A phenylalanine on one of the target's strands was the most distinctive residue of this site, with a leucine and a tyrosine from the starting binder both resting against it. The target was an outer membrane lipoprotein-sorting protein from Gimesia, possibly just one domain of it, and the binder was a 63-residue miniprotein with three strands and a helix.

Target sequence: MSVRLILSLTLLFCLTSPTLSTATDPDPTPVAKRELNPAETEHALQLLAEELTKNLDAIHTWQGAYQFRDESNFENPRSTTGGRTWRTIQGQYTFWLDEIQDRLRVNFNKTEKPNEFNQFGTPEPVKIDSPTNNQRIVIGTDLYELSEERFASVKGFPNHLLKQTRAGRVLFRKFRFESEDNSHFFDPRDLFGGEAYTSVRNPQIYLSVLRGEHGEELQQKYDRQLSITELQGEDGQKQYQFKLKYTPSNPDGIPRYKMTTYDSQAGWNVTRYEELLGSRVIHKRTILYKNVDGIYLPQEVDIAHFKQDRGRRADPYHRQNFKLVESKLNQPLDTNLFEIKSLELKPGERIVDQIRGKAFVQYEDRLVPASQFPLLIK

Starting binder: MWKHRYDVLAFKGDDVKTYKADIYTNTPFRPSDEKIDAALDAGFERYPDYNPVEVYLLYVEEV

This is the structural model for those sequences.
């Protein structure tokens, strides 16, 4: 991307956007580089398991905010310049985490900018949904989600007419860990990078994760090899670069790699992650850390996804950035934030309890079965 | 190719059933009305006593 294009994007968002993703590769020029032998590998694994779980265990409560930017594109068949069109989402996640009582509240406000052309390449921009304000409260395994960007569709009824009547909010109650949905839920702990186990506080379980021993079904289908390279920079900086190679049992299959960098100057947290299919990077994450009261927190996270079948020169088709804009650790939280009434449902707003399979409506200061609401309003 | 995952809600009085419906498209934008109607129809077979009337987008991801 040319410097003039970068400057134009920066100027467009100067008042609302942080300085993003323009940083150079943070990896130091190494003074020494070597592959670890088995004894050194075991030492590195023990060190990482202890340091990473120590950092996570130090977080008892965490409140803060991340500024978020998401950019995606698709080819515009009408473009005569060969340029890509970007769809931009930006907003802020505000959160309150109580690790002691296993509670999390997240508020997300976003704004979307559509591309210039619709999916068919005509000059009429594709309309996107209105900006949303989503509020979520998680207590253990229960998720309460208040959504303002819902629509209803009725069979055979034109959706443009339904959109005029879908304004309002619906509160859903459901299980937090429906497996495929969890990957699209914001949790500030997931920003530490690495595998899905970064929130694990048990060093022995974390050690198993570091060895790539989780995902037993994949282990049965693939030969998994771990190698660790130590990099030592100036000023005593160390990095461990993990390479997990997945060799498919089919000899014609394409090997996969997970490449993870742990950095001593980041409290041994992950600073870089790459996933490769053969020689092609398909997923990349970089993480800068801030030390807050002796605890390392993700200061800025850059995520990029690449298509597998693009040629030698491929821009990412999807980019995300998170930037920490405020943070308080281990301070008392207002416990009212985790109560359902803090969502402030208005009279007539609906609650869909997917766990009990029941619908309710807010009436005065209580919930009533949805069928009773017309009888109560006179 | 883009997967759009929806919650479909089907009602019988105060009782609600939900199921997941996946719609695949060439772009990340909202699927056609015909594809959304087809997702509603799948609930008819699963919950024949319920009226599948509402569709809520959960997420969109490229596959």
């Amino acid at each position: 991307m040319s410097v003039r294009l970068i400057l134009s994007l920066t100027l467009l968002f100067c008042l609302t956007s942080p300085t993003l993703s323009t940083a150079t590769d943070p990896d130091p020029t190494p003074v020494a580089k070597r592959e670890l032998n088995p004894a050194e590998t075991e030492h590195a694994l023990q060190l990482l398991a202890e340091e990473l779980t120590k950092n996570l265990d130090a977080i008892h409560t965490w409140q803060g905010a991340y500024q978020f930017r998401d950019e995606s594109n698709f080819e515009n068949p009408r473009s005569t310049t060969g340029g890509r069109t970007w769809r931009t989402i930006q907003g802020q996640y505000t959160f309150w985490l109580d690790e002691i009582q296993d509670r999390l509240r997240v508020n997300f406000n976003k704004t979307e900018k559509p591309n210039e052309f619709n999916q068919f390449g005509t000059p009429e921009p594709v309309k996107i949904d209105s900006p949303t304000n989503n509020q979520r409260i998680v207590i253990g395994t229960d998720l309460y989600e208040l959504s303002e960007e819902r629509f209803a569709s009725v069979k055979g009824f034109p959706n443009h007419l339904l959109k005029q009547t879908r304004a309002g909010r619906v509160l859903f109650r459901k299980f937090r860990f429906e497996s495929e949905d969890n990957s699209h839920f914001f949790d500030p702990r997931d920003l530490f990078g690495g595998e899905a186990y970064t929130s694990v506080r048990n060093p022995q379980i974390y050690l198993s994760v570091l060895r790539g021993e989780h995902g037993e079904e994949l282990q049965q289908k693939y030969d998994r090899q771990l190698s660790i390279t130590e990099l030592q920079g100036e000023d005593g900086q160390k990095q461990y670069q993990f390479k997990l190679k997945y060799t498919p049992s089919n000899p014609d299959g394409i090997p996969r790699y997970k490449m993870t960098t742990y950095d001593s100057q980041a409290g041994w947290n992950v600073t870089r992650y790459e996933e490769l299919l053969g020689s092609r990077v398909i997923h990349k994450r970089t993480i800068l850390y801030k030390n807050v009261d002796g605890i390392y927190l993700p200061q800025e996270v850059d995520i990029a996804h690449f298509k597998q079948d693009r040629g030698r020169r491929a821009d990412p088709y999807h980019r995300q950035n998170f930037k920490l804009v405020e943070s308080k650790l281990n301070q008392p939280l207002d416990t009212n934030l985790f109560e359902i009434k803090s969502l402030e449902l208005k009279p007539g707003e609906r609650i869909v309890d997917q766990i009990r399979g029941k619908a309710f409506v807010q009436y005065e200061d209580r919930l009533v079965p949805a069928s009773q609401f017309p009888l109560l309003i006179k | 190719m883009w997967k759009h995952r929806y919650d479909v809600l089907a009602f019988k009085g105060d009782d609600v059933k939900t199921y997941k419906a996946d719609i695949y498209t060439n772009t990340p934008f909202r699927p056609s009305d015909e594809k959304i109607d087809a997702a509603l129809d799948a609930g008819f077979e699963r919950y024949p006593d319920y009226n599948p009337v509402e569709v809520y987008l959960l997420y969109v991801e490229e596959v």

All structures and outcomes here were computed, not measured, with each mutation's effect inferred from the predicted interface. Every mutant was compared with the parent sequence, meaning the best design up to that point.

## Mutant 1

Arg5Asn + Leu9Lys + Pro28Arg scored far below the parent sequence, and the binder could no longer be placed reliably. Arg5 had formed a salt bridge with the target's Glu180, Leu9 had packed against its Phe172 and Val352, and Pro28 against its Phe74. Losing a charge pair while putting charges into two hydrophobic contacts was plausibly too much, though no single mutation could be blamed.

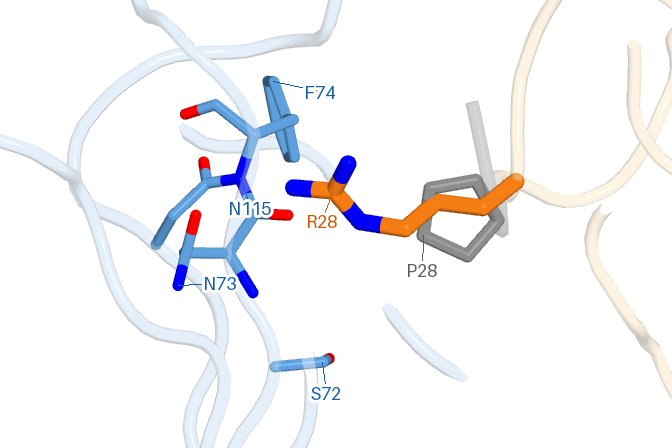
Pro28Arg, laid onto the earlier pose near the target's Phe74, with the old side chain gray, the new one orange and target residues blue. In every panel, a dashed line is a polar contact in that particular model; only those that persist from model to model count as bonds in the text.

## Mutant 2

With Leu40Gln + Leu57Phe, computed binding went up. On the binder's helix, Leu40 had packed along target residues Ser153 to Lys155, whereas glutamine's amide hydrogen-bonded to Ser153. On the third strand, Leu57 had only grazed the target's Arg150, while the larger ring lay against its Asp129 and Ser130. Either could have supplied the gain, and both were carried forward.

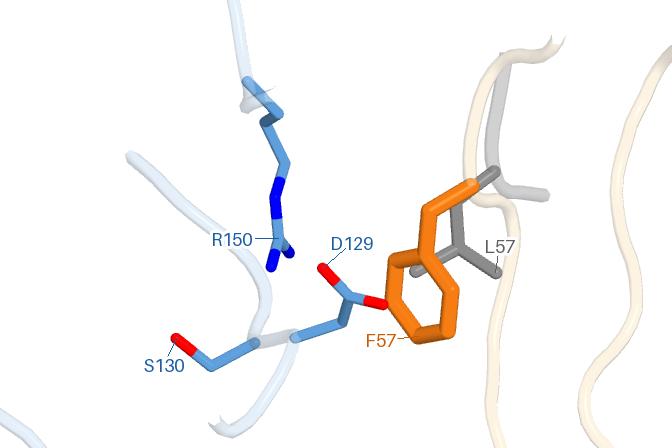
Leu57Phe with the target's Asp129, Ser130 and Arg150.

## Mutant 3

Asp7Gly + Leu9Val was expected to be a much weaker binder. Valine still reached the target's Phe172 and Val352, but glycine lost Asp7's hydrogen bond to the target's Gln354. Glycine also tends to destabilize strands, so position 7 was the likelier cause, although it was not tested alone.

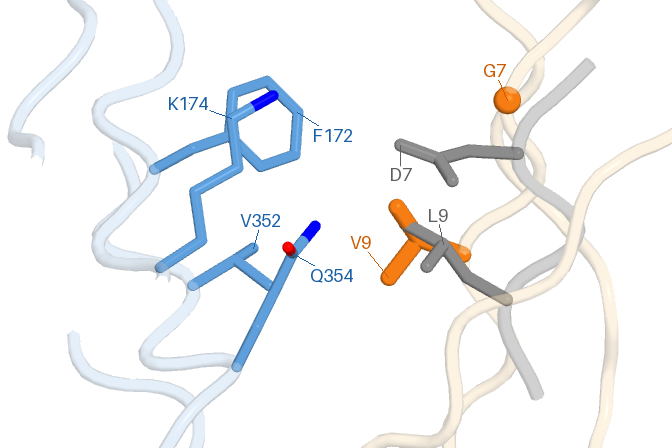
Leu9Val and Asp7Gly with the target's Phe172, Val352 and Gln354.

## Mutant 4

Arg5His + Val55Asn + Tyr59Asn made the modelled interaction far weaker. Histidine lost Arg5's salt bridges to the target's Glu180 and Asp181, and Asn55 lost valine's backbone pairing with the target's Ser153. Asn59 still touched the target's His184 but gave up tyrosine's hydrogen bond to Asp181. The binder also shifted, perhaps because several anchors went at once.

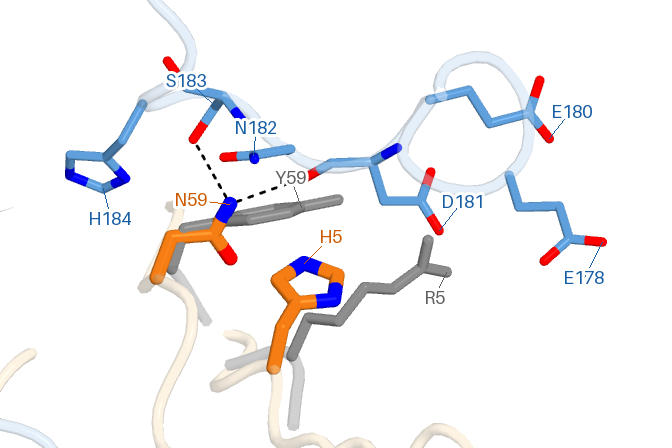
Tyr59Asn and Arg5His near the target's Glu180, Asp181 and His184.

## Mutant 5

Lys20Ser + Val53Trp + Glu61Tyr was expected to hurt. Serine gave up Lys20's salt bridge to the target's Glu178. Val53 had paired through its backbone with the target's Lys155, while tryptophan only brushed the neighboring Val154. Tyr61 packed on the target's His184 without glutamate's hydrogen bond. Each mutation removed a polar link, and any could have contributed.

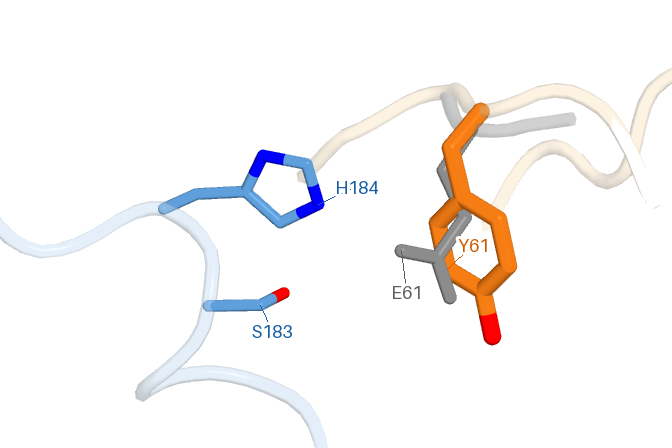
Glu61Tyr beside the target's Ser183 and His184.

## Mutant 6

Tyr56Arg scored above the parent sequence and was carried forward. Tyrosine had packed on the target's Ala152 and Phe172 and hydrogen-bonded to its Arg350. Arginine kept the Phe172 contact, added packing on the target's Glu149 and Phe151, and formed salt bridges with Glu145 and Glu149. A long side chain with a positive tip apparently suited this mix of rings and acids, despite the target's Lys174 nearby.

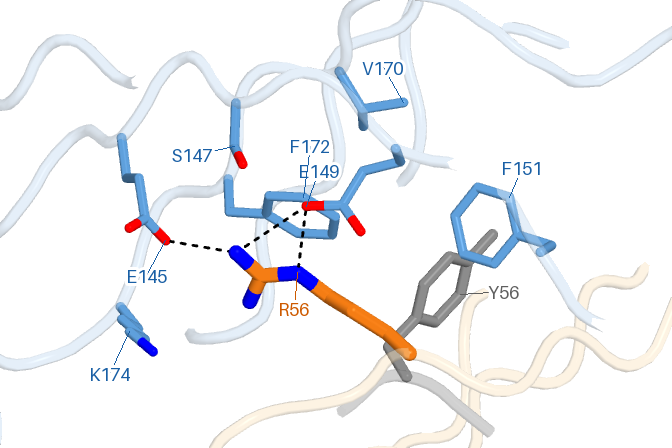
Tyr56Arg among the target's Glu145, Glu149, Phe151, Phe172 and Lys174.

## Mutant 7

For Val16Tyr + Thr27His, computed binding dropped sharply, and no dependable binding position emerged. Thr27 had made no lasting contact with the target. Val16, however, had nestled against the target's Val352 and Gly357 to Ala359, pairing with the Gly357 backbone. Tyrosine was probably too bulky for that spot, though the histidine could not be ruled out.

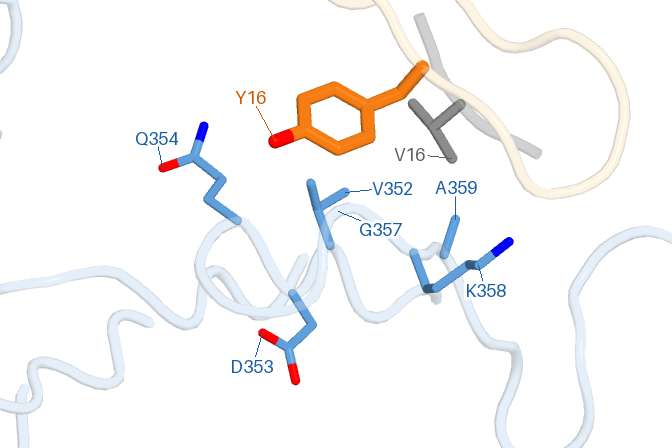
Val16Tyr with the target's Val352, Gly357, Lys358 and Ala359.

## Mutant 8

Asp41Leu was expected to hurt badly. Aspartate had held no stable target contact in this parent sequence, and leucine added packing on the target's Val154 and Phe157. Elsewhere, the binder's Tyr6 and Leu9 gained contacts, while its Arg56 lost the target's Phe151. These contacts did not explain so large a drop, a reminder that extra hydrophobic packing need not improve a design.

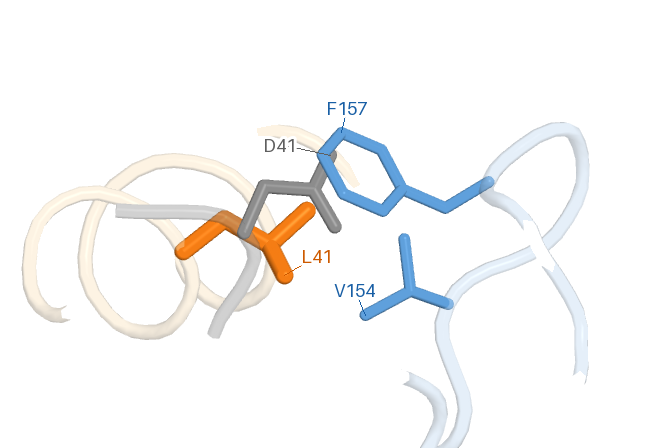
Asp41Leu beside the target's Val154 and Phe157.

## Mutant 9

Phe29Gly + Gln40Met + Pro52Tyr left computed binding about unchanged. Glycine gave up Phe29's packing on the target's Val126 and Ile128. Methionine lay along target residues Ala152 to Val154, where glutamine had by then made only light contact. Tyr52 packed on the target's Ser153 and Val154 and hydrogen-bonded to its Arg166, whereas proline had had no regular partner. Gains and losses may have cancelled, and the parent sequence stayed.

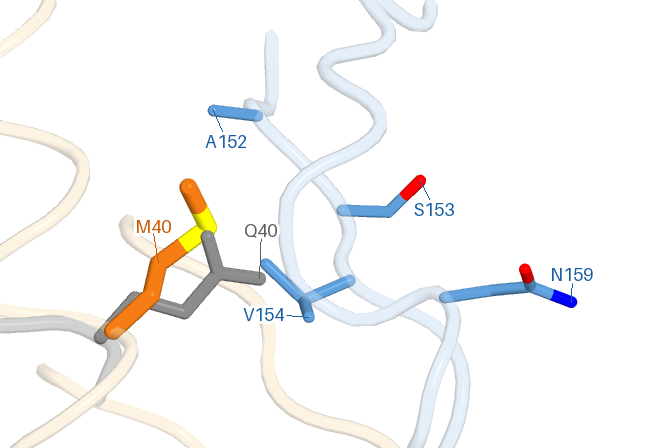
Gln40Met near the target's Ala152, Ser153 and Val154.

## Mutant 10

The modelled interaction got weaker with Arg5Lys + Arg30Tyr + Glu61Met. Lysine kept the charge but not Arg5's salt bridge to the target's Glu180. Tyr30 lost arginine's salt bridge to the target's Asp129 and its backbone bond to Lys127. Met61 lost what had been only a faint contact with the target's His184. The binder shifted, and the two arginines seemed the more important losses.

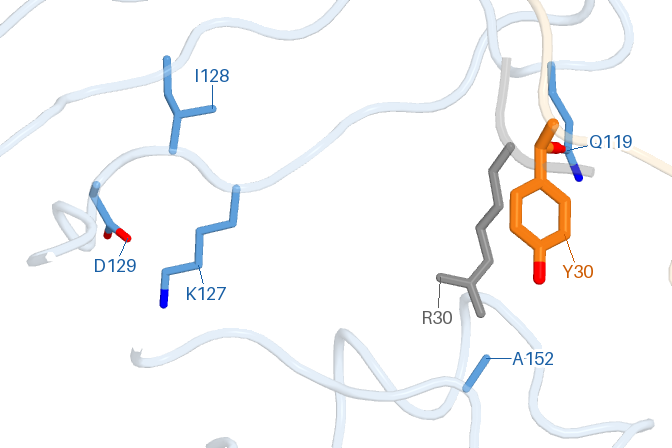
Arg30Tyr with the target's Lys127, Asp129 and Ala152.

## Mutant 11

Lys20Tyr + Pro28Gly scored far below the parent sequence. Tyrosine, like the lysine before it, only skimmed the target's Asp181, and glycine lost most of proline's packing on the target's Phe74. The binder's Arg56 also lost the target's Phe151, while its Leu9 and Thr27 gained contacts. These modest changes did not account well for the size of the drop.

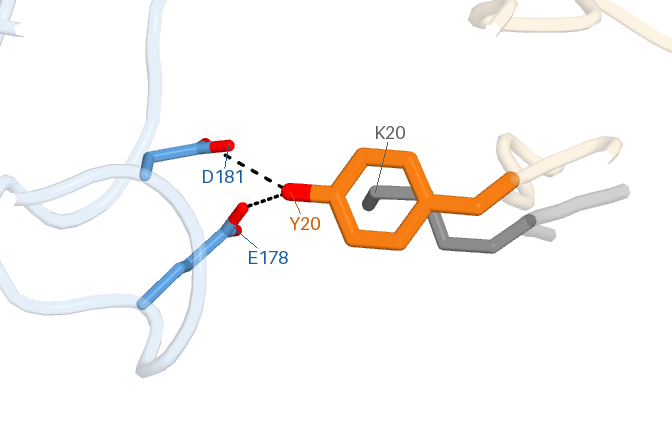
Lys20Tyr near the target's Glu178 and Asp181.

## Mutant 12

Asp14Asn + Ile36Trp was expected to be a far weaker binder, and the prediction could not settle on a placement. Asp14 had paired with the backbone of the target's Ala359 and packed on its Pro369 and Ser371. Ile36 had hardly reached the target's Ala152. The lost charge or the bulky tryptophan on the helix could have been responsible.

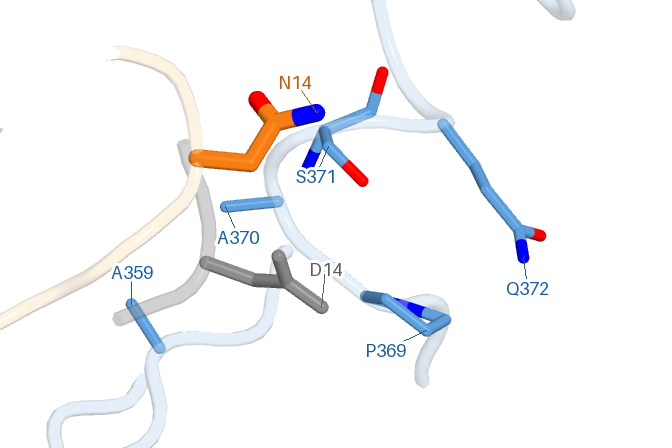
Asp14Asn, laid onto the earlier pose, with the target's Ala359, Pro369, Ala370 and Ser371.

## Mutant 13

Pro28Gly + Pro52Leu + Glu62Arg was expected to help, and all three were carried forward. Gly28 replaced proline's packing on the target's Phe74 with a backbone hydrogen bond, and Leu52 reached the target's Arg166, which proline had not. Arg62 traded glutamate's salt bridge to the target's Lys307 for one to its Glu75, while packing on Lys307 and Tyr317. Pro28Gly had also appeared in the much poorer mutant 11, so any benefit from it probably depended on the accompanying mutations.

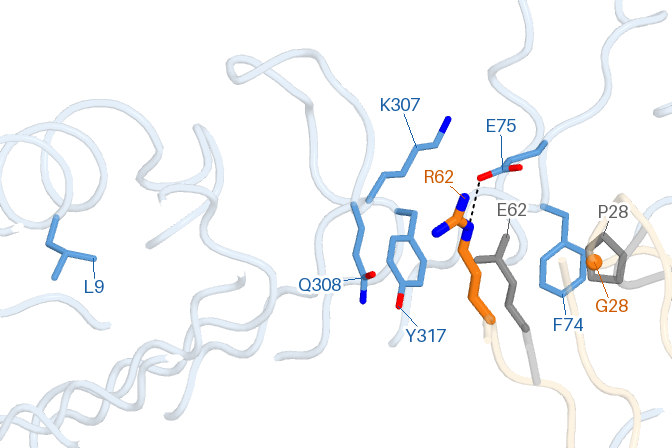
Glu62Arg and Pro28Gly with the target's Phe74, Glu75, Lys307 and Tyr317.

## Mutant 14

Asp14Asn + Arg56Glu sent computed binding far down. Asparagine kept aspartate's hydrogen bonds to the target's Ala359, Ala370 and Ser371. Glu56, by contrast, retained only the target's Phe172, losing both salt bridges and bringing negative charge toward its Glu145 and Glu149. The charge reversal was the more obvious explanation, but both mutants carrying Asp14Asn had fared very poorly, so it remained suspect.

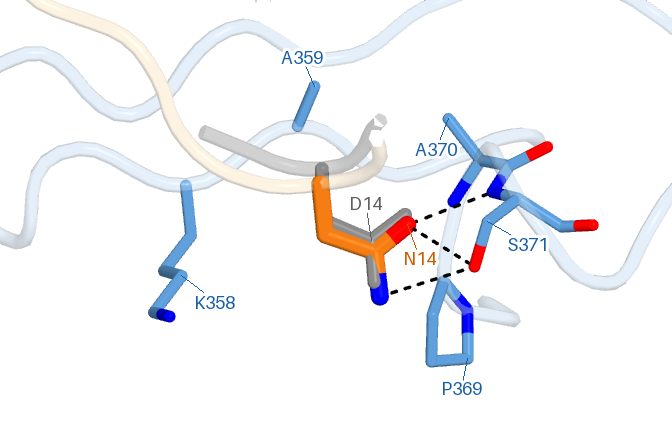
Asp14Asn beside the target's Ala359, Pro369, Ala370 and Ser371.

## Mutant 15

Phe44Asp + Leu52Ala + Arg56Lys scored below the parent sequence. Asp44 kept phenylalanine's contact with the target's Lys155 but lost His160, and alanine no longer reached the target's Arg166. Lys56 preserved arginine's packing and the salt bridge to the target's Glu149, but not the one to Glu145. Several small losses may have added up.

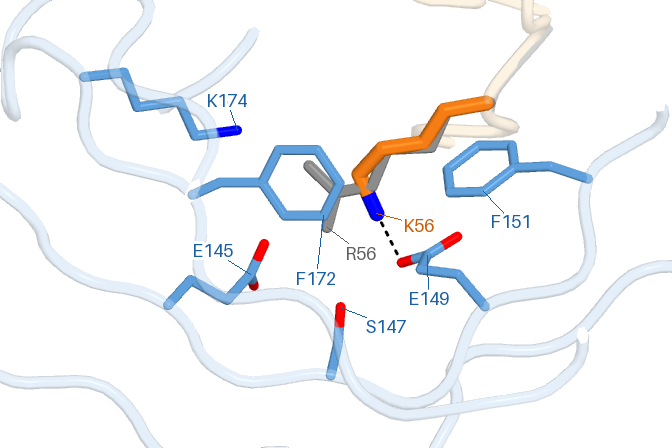
Arg56Lys with the target's Glu145, Glu149, Phe151 and Phe172.

## What the predictions favored

The best design was mutant 13, which carried Pro28Gly + Leu40Gln + Pro52Leu + Tyr56Arg + Leu57Phe + Glu62Arg. It scored far above the starting binder and had a confidently predicted interface.

Best sequence: MWKHRYDVLAFKGDDVKTYKADIYTNTGFRPSDEKIDAAQDAGFERYPDYNLVEVRFLYVERV

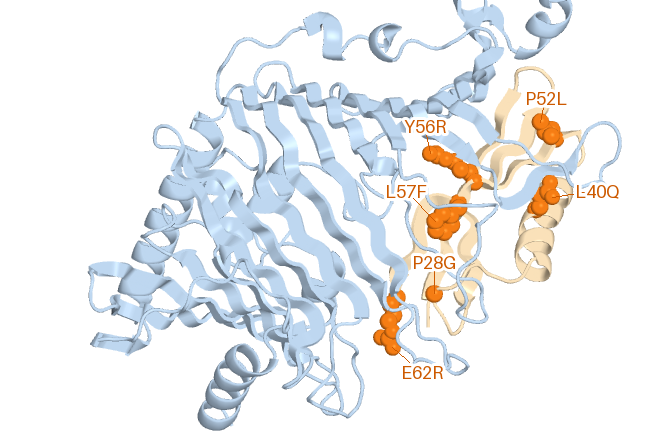
The whole final complex, with the target pale blue, the binder pale orange and side chains that differ from the start as orange spheres.

The predictions favored a binder held by backbone hydrogen bonds in several places. Its Asn51, Val53 and Val55 paired with the target between Ala152 and Phe157, its Asp14 and Val16 with the target's Ala359 and Gly357, and its Gly28 with the target's Phe74.

The clearest side-chain preference, and the only gain isolated by a single mutation, was arginine at binder position 56, covering the target's Phe172 and bridging its Glu145 and Glu149. Evidence from combined mutations also favored arginines at 5 and 62, facing the target's Glu180 and Glu75, and keeping Arg30. It supported a compact hydrophobic residue at 16, a hydrogen-bonding one at 40, leucine at 52, and aromatic rings at 57 and 59.

The predictions argued most directly against leucine in place of the binder's Asp41, which bridged to the target's Lys155 in the best design. With less certainty, they argued against negative charge at 56, bulky rings at 16 and 53, glycine at 7, and replacing Asp14.